The target is a winged helix-turn-helix domain-containing protein from Latilactobacillus: MTIETNYKSLKLCKHGLPTWDAMLPVALSVASKQSSAISRKEFSEAIVNSLQLPDNLRQLKSEKYPDVNIIDSRTTFPISELTIGGLIERPKRGFYVITPLGKQLLERYGGSLTSEKIHKLPQFIQHQDELKQKGLLCQESGHKSTNKFDFQFKLLNLIFGGRSFSPVQILKTL

The starting design is a 75-residue minibinder: SFESYSFELDGEKVEIEVSSPKEFVEEIPKDLYSDDEKQDLANEGYFEVLILRKGKKTILPFPSIEELADYILSQ

Here is the predicted structure of the unmutated complex.
């Protein structure tokens, strides 16, 4: 199924760029056209390219963080939402492929796919339940996930696959 | 409050700063995300990460440590 991906056909926000949730069906469509797993960088680039932005919008940088490209930054949201909902998956770290569920929902909804529909999926609900159990949601009652060692250790284990390294090897003192 | 981490990957130093969802809503520039977008993402548990690698700053929200790890490995 082919959906319209030109940015002018999407819900727009500040600067005339697409909202993150309007990019959900675009990202899923891009994933559906890949013959094999695609790297995160290639995935983000393909999403942005499919929007057909004029150069002035494509190159917009953050005023506060001049090295940050605004639309590149926004591609993280649809990729993450599709992954959490199970519409795409990671056959290995850093690479993505569409799932049978993703193909089914692209066919069913096309450009009408929304974050609301994804949030009702069992995998997304499970993700939110896990966040509540860990106290990682924004509305937690004064709780901070402030265990620096636990966050750092988990991150390094994911990056290095459990290989030996010093989890305190590099700590930035504020 | 920000949490800062440093480690070495493929011979290069990677530095990250991680905000809480509350700080994400309060401190992220409006030119990156509208107030409504920030609030929606904070309600979903997203946190902001500033990544300094190869002399380049990147600022991205992530819904989980797993997604952050995958992003770092894809670079």

The site on the target is largely helical. It includes a hydrophobic patch (Phe151, Leu155, Leu156, Leu158, Ile159, Phe160), a mixed surface around Trp20, Arg74, Phe77 and Ser80, a basic group (Arg40, Arg90, Arg93) and a loop from Ser62 to Val68. All structures and changes in binding here come from computation, not measurement. Mutations are always in the binder, and each step builds on the running best, initially the starting design.

## Step 1

Q: Should D31F, E44D and I65V go into affinity maturation together?

A: No; they are predicted to undermine binding. Originally, binder Asp31 hydrogen-bonds to target Ser62, binder Glu44 hydrogen-bonds to target His119, and binder Ile65 sits on the hydrophobic patch. The variant cannot be placed reliably, and no single mutation can be blamed.

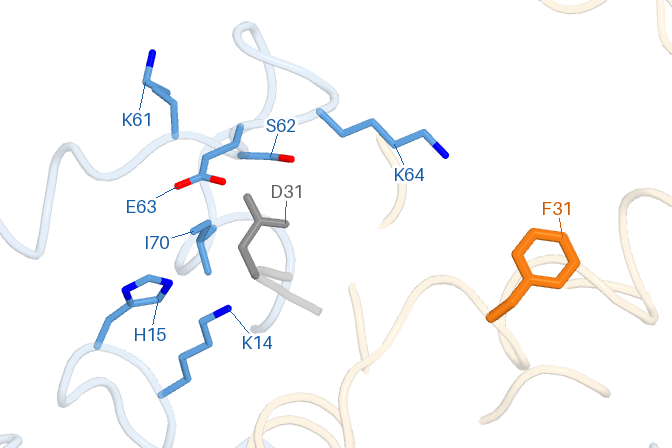
D31F overlaid on the earlier pose near target Ser62 and Glu63, with the old side chain gray, the new one orange and target residues blue. Each close-up shows one of several predicted models, with close polar atoms joined by dashes; the text counts only contacts that most of the models share.

## Step 2

Q: Should the P63H variant bind better or worse than the running best?

A: Worse, by prediction. The binder's loop residue Pro63 rests against target Ser80 and Ile84. Histidine may fit poorly or loosen the loop, but its position is uncertain.

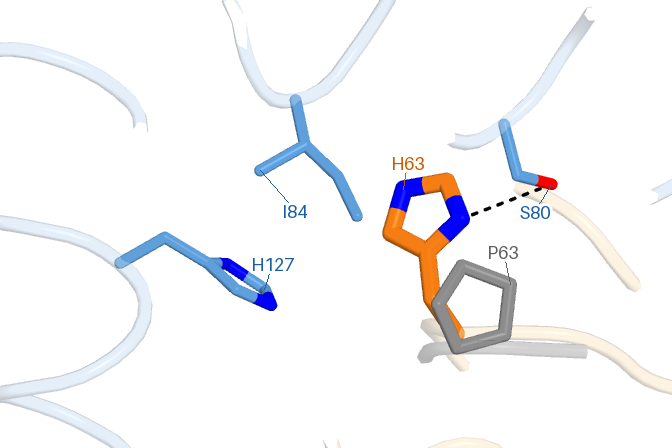
P63H beside target Ser80, Ile84 and His127.

## Step 3

Q: How does predicted affinity change with F7E?

A: It falls. Phe7, on the binder's first strand, lies against target Leu156, Ile159 and Phe160. No dependable pose emerges for the variant, but burying a carboxylate among these nonpolar residues is probably costly.

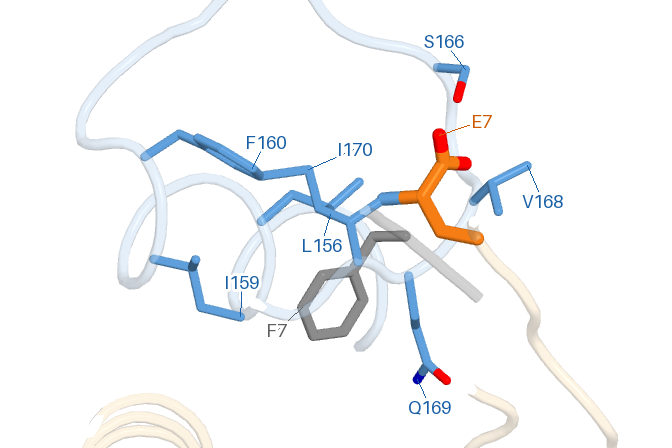
F7E beside target Leu156, Ile159 and Phe160.

## Step 4

Q: If the running best acquires P29S, E37D and I59R, which way does binding move?

A: Downward, the prediction says. Binder Pro29 and Ile59 originally meet the target loop at Tyr65, while binder Glu37 touches target Trp20. Polar replacements may spoil the loop packing, though the variant's contacts are unresolved.

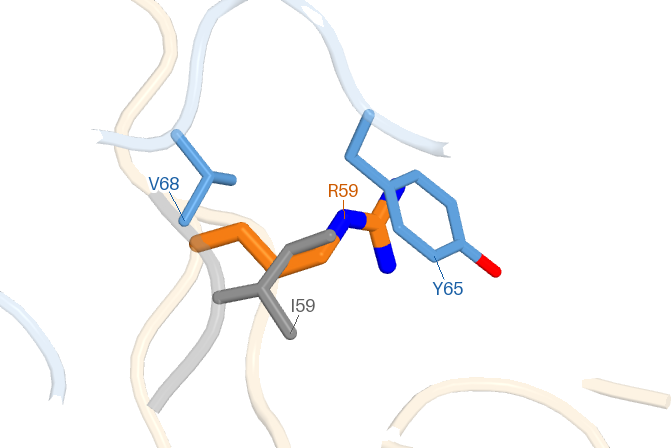
I59R near target Tyr65 and Val68.

## Step 5

Q: Is L41M expected to enhance or reduce affinity?

A: It is expected to enhance it greatly, and this variant becomes the running best. In the binder's second helix, Leu41 touches target Trp20 and Phe77; methionine keeps only Phe77. Salt bridges appear from binder Glu27 and Glu37 to target Lys64 and Arg74, respectively, while the binder's fourth strand loses some contacts. The flexible, unbranched side chain may let the surrounding interface settle differently.

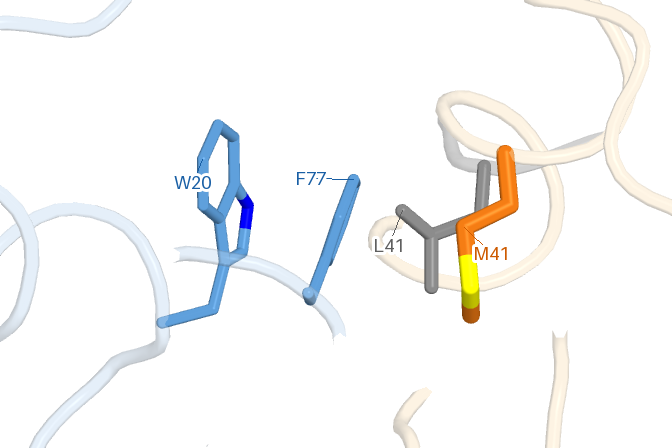
L41M with target Trp20 and Phe77.

## Step 6

Q: What does E67T do to affinity for the target?

A: It lowers predicted affinity sharply and is dropped. Glu67, in the binder's third helix, forms a salt bridge with target Arg90. Short, neutral threonine only grazes target Arg40 and Ser80, so the missing charge pair is a likely cause.

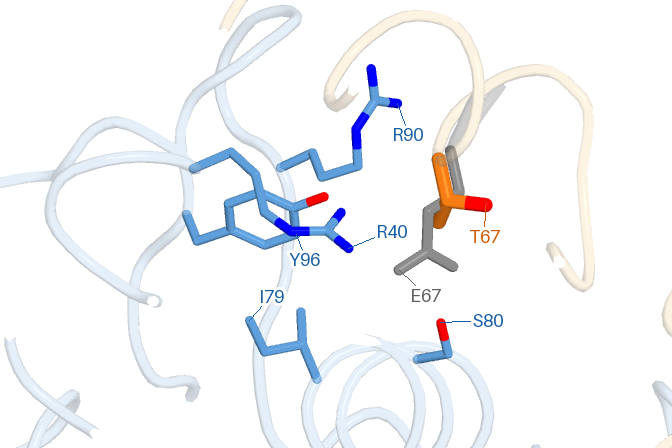
E67T among target Arg40, Ser80 and Arg90.

## Step 7

Q: Do F24M, L32V and T58S belong in the next maturation round?

A: Yes; they boost predicted binding and are carried forward. Binder position 24 has no stable target contact either way, and binder Ser58 touches target Val68 less than threonine does. Binder Val32 keeps a backbone hydrogen bond to target Arg74 but gives up leucine's packing on target Ser62, Val68 and Ile70.

Next door, binder Tyr33 gains packing on target Ser73 and hydrogen bonds to the target backbone at Arg74 and Phe77. The smaller valine may make room for this, but its effect is not isolated.

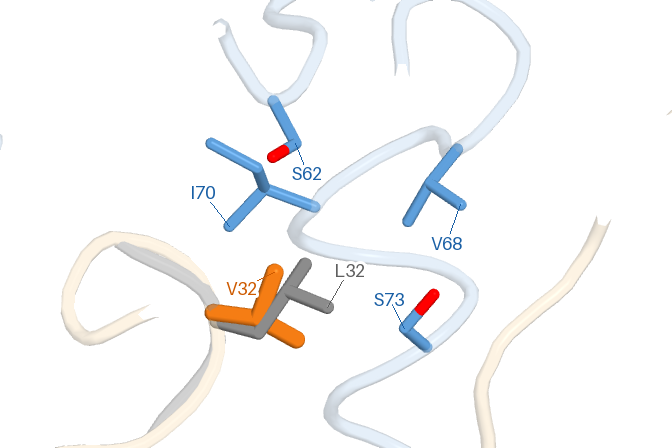
L32V near target Ser62, Val68, Ile70 and Ser73.

## Step 8

Q: How should the E66K variant bind compared with the running best?

A: Far worse, by prediction. Binder Glu66 pairs with target Lys154 and leans on target Leu158. Lysine loses both contacts and brings a positive charge near target Arg90, probably trading attraction for repulsion.

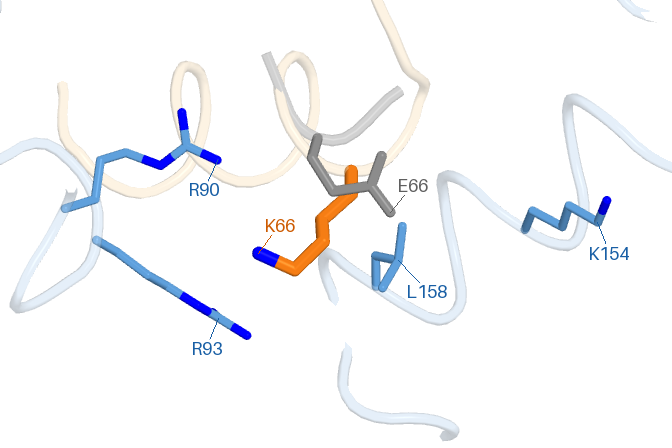
E66K with target Arg90, Lys154 and Leu158.

## Step 9

Q: What change in predicted affinity follows from M41R and E66D?

A: It falls steeply, and the variant has no trustworthy pose. Arginine may disrupt binder Met41's packing on target Phe77, and aspartate may be too short to reach target Lys154 as binder Glu66 does. Either or both could be responsible.

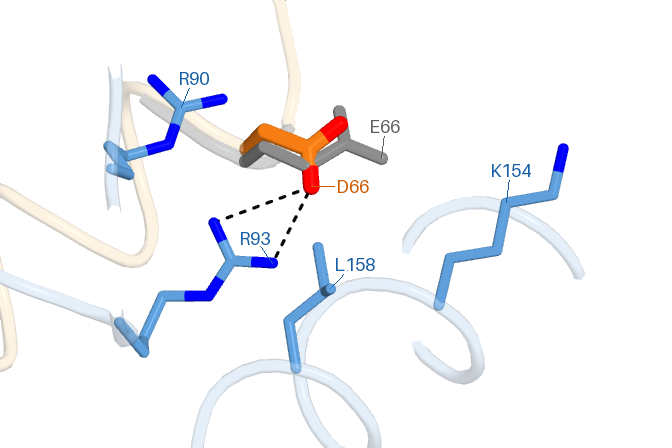
E66D with target Arg90, Lys154 and Leu158.

## Step 10

Q: Suppose the running best gains S74D: where does binding go?

A: Predicted binding goes down. Binder Ser74 touches target Arg40 and hydrogen-bonds to the backbone of target Lys41. Aspartate packs and hydrogen-bonds with both, so local contacts do not explain the decline. Losses elsewhere, including binder Glu67's hydrogen bond to target Thr83, may contribute.

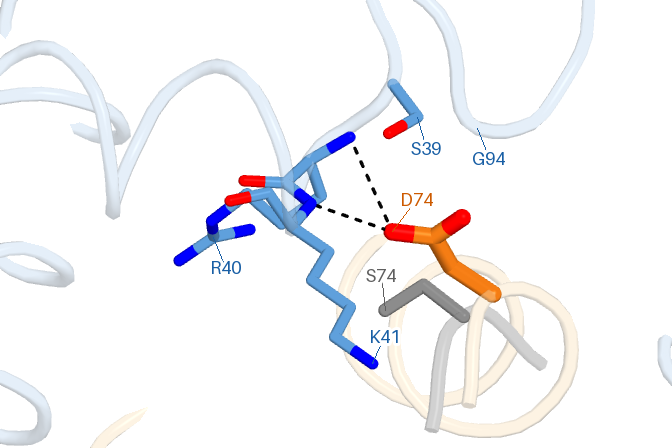
S74D beside target Arg40 and Lys41.

## Step 11

Q: Are Y5G, K30L and E67T together expected to be affinity-enhancing or affinity-reducing?

A: They are expected to be strongly reducing. Beforehand, binder Tyr5 lies on target Phe151 and Gln152, binder Lys30 just brushes target Lys14, and binder Glu67 engages target Thr83 and Arg90. The new arrangement is uncertain. E67T is unfavorable alone in step 6, and removing the tyrosine ring may add to the cost.

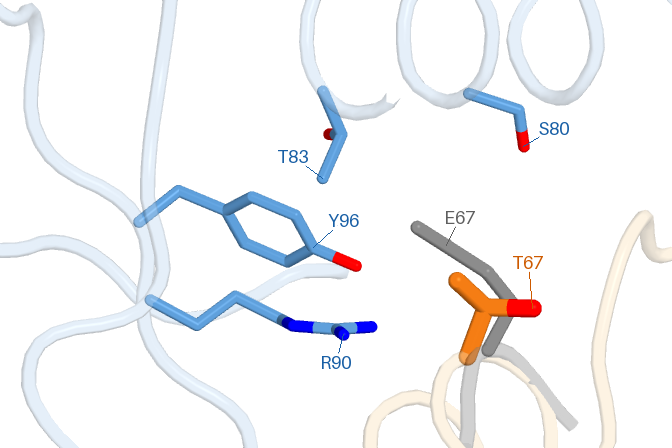
E67T near target Ser80, Thr83 and Arg90.

## Step 12

Q: What do D40E and L73I do to affinity?

A: They raise predicted affinity, and both join the running best. Binder Glu40 reaches target Phe77, which aspartate hardly touches, although it also nears the like charge of target Glu81. Binder Ile73 keeps leucine's contacts with target Arg93 and Ile159, and binder Tyr33 gains a hydrogen bond to target Thr76. A closer fit is plausible, but the credit belongs to the pair.

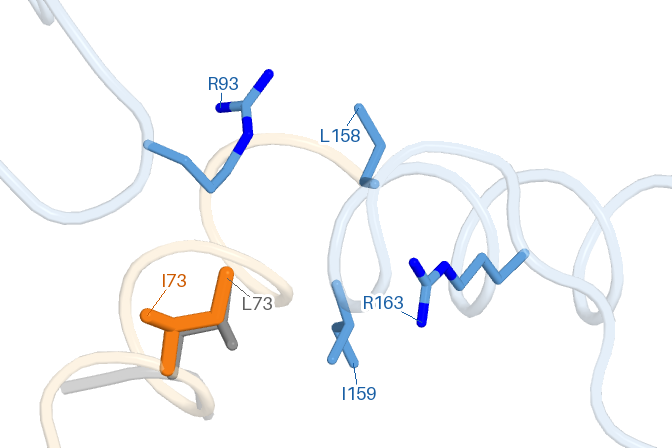
L73I with target Arg93, Leu158 and Ile159.

## Step 13

Q: Should I73A go into affinity maturation?

A: No; it weakens predicted binding. Alanine still touches target Arg93 but no longer reaches target Ile159, and binder Phe7 loses contact with target Phe160. This position seems to need a larger hydrophobic side chain.

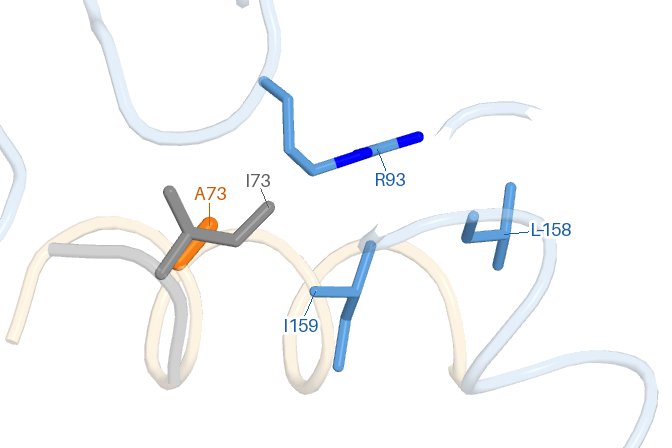
I73A with target Arg93, Leu158 and Ile159.

## Step 14

Q: Should the N43D variant bind any differently from the running best?

A: No, it is predicted to bind about the same, and it is not adopted. Binder Asn43's backbone hydrogen bond to target Gln128 gives way to a glancing contact, suggesting that this bond contributes little.

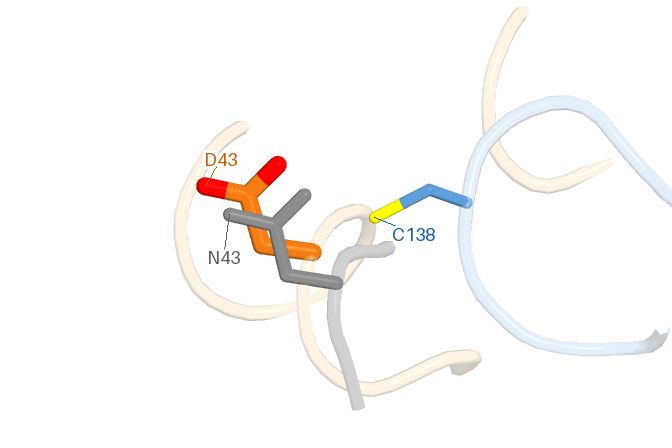
N43D shown with target Cys138.

## Step 15

Q: How does predicted affinity respond to F7Y, Y46S and E67Y?

A: It falls a long way. Binder Tyr7 loses phenylalanine's contact with target Phe160. Binder Tyr46 packs against target Phe77, Ser80 and Ile84 and hydrogen-bonds to target Glu81, whereas serine holds no lasting contact. Binder Tyr67 finds packing on target Arg40, Thr76 and Ile79 but forfeits the salt bridge to target Arg90. Any of these losses could matter.

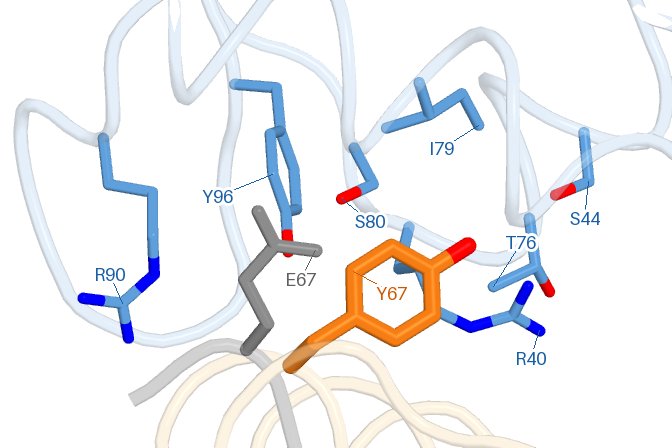
E67Y among target Arg40, Thr76, Ile79 and Arg90.

## Step 16

Q: With Y5F, E15D and A69S added to the running best, which direction does binding take?

A: Downward, as modelled. Binder Phe5 loses tyrosine's hydrogen bond to the backbone of target Lys148 but adds contact with target Leu155. Binder position 15 stays off the interface, while binder Ser69 keeps alanine's contact with target Leu158 and hydrogen-bonds to target Arg93. These mixed changes reveal no clear cause.

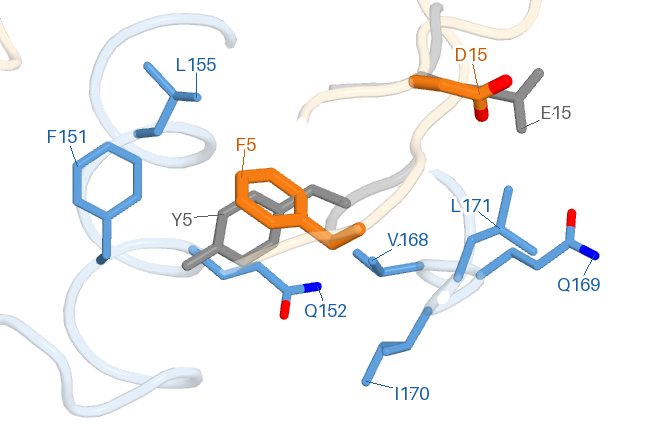
Y5F and E15D, shown with target Phe151, Gln152 and Leu155.

## Step 17

Q: Are E40D and S58T expected to enhance or reduce affinity?

A: Neither; predicted affinity is about level, and the running best stands. Both restore starting residues. Binder Asp40 loses contact with target Phe77, while binder position 58 only skims target Val68 either way. This hints that L73I matters more than D40E in step 12, though the second reversion clouds the comparison.

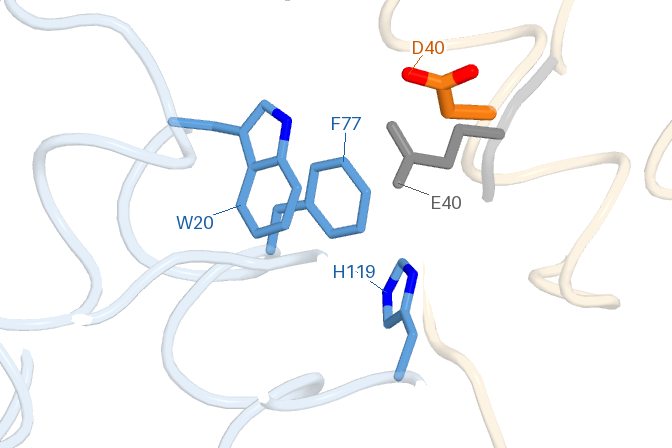
E40D near target Trp20, Phe77 and His119.

## The final design and what the target wants

The overall best comes from step 12. It carries F24M, L32V, D40E, L41M, T58S and L73I, and is predicted to bind far better than the start, with a confidently modelled interface.

Its sequence is: SFESYSFELDGEKVEIEVSSPKEMVEEIPKDVYSDDEKQEMANEGYFEVLILRKGKKSILPFPSIEELADYIISQ

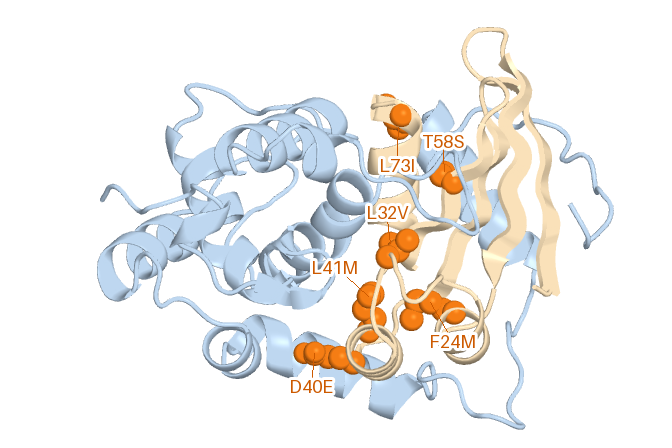
The final complex, with the target pale blue, the binder pale orange and side chains that differ from the start as orange spheres.

The predictions favor nonpolar cover for the target's hydrophobic patch, supplied by binder Phe7 and Ile73 alongside Tyr5 and Ile65. Against target Phe77 they favor methionine at binder position 41, the clearest single gain. Binder Tyr33 and Tyr46 add ring packing and hydrogen bonds there, although neither is tested alone.

Facing the target's basic residues, the predictions favor glutamate at binder positions 66 and 67, with binder Asp70 also pairing with target Arg90 and Arg93. Extra negative charge is not automatically useful, as S74D shows. Binder positions 40, 43 and 58 appear to tolerate conservative swaps.

The predictions argue against glutamate at binder position 7, histidine in place of Pro63, lysine at 66, loss of the carboxylate at 67, and a side chain as small as alanine at 73.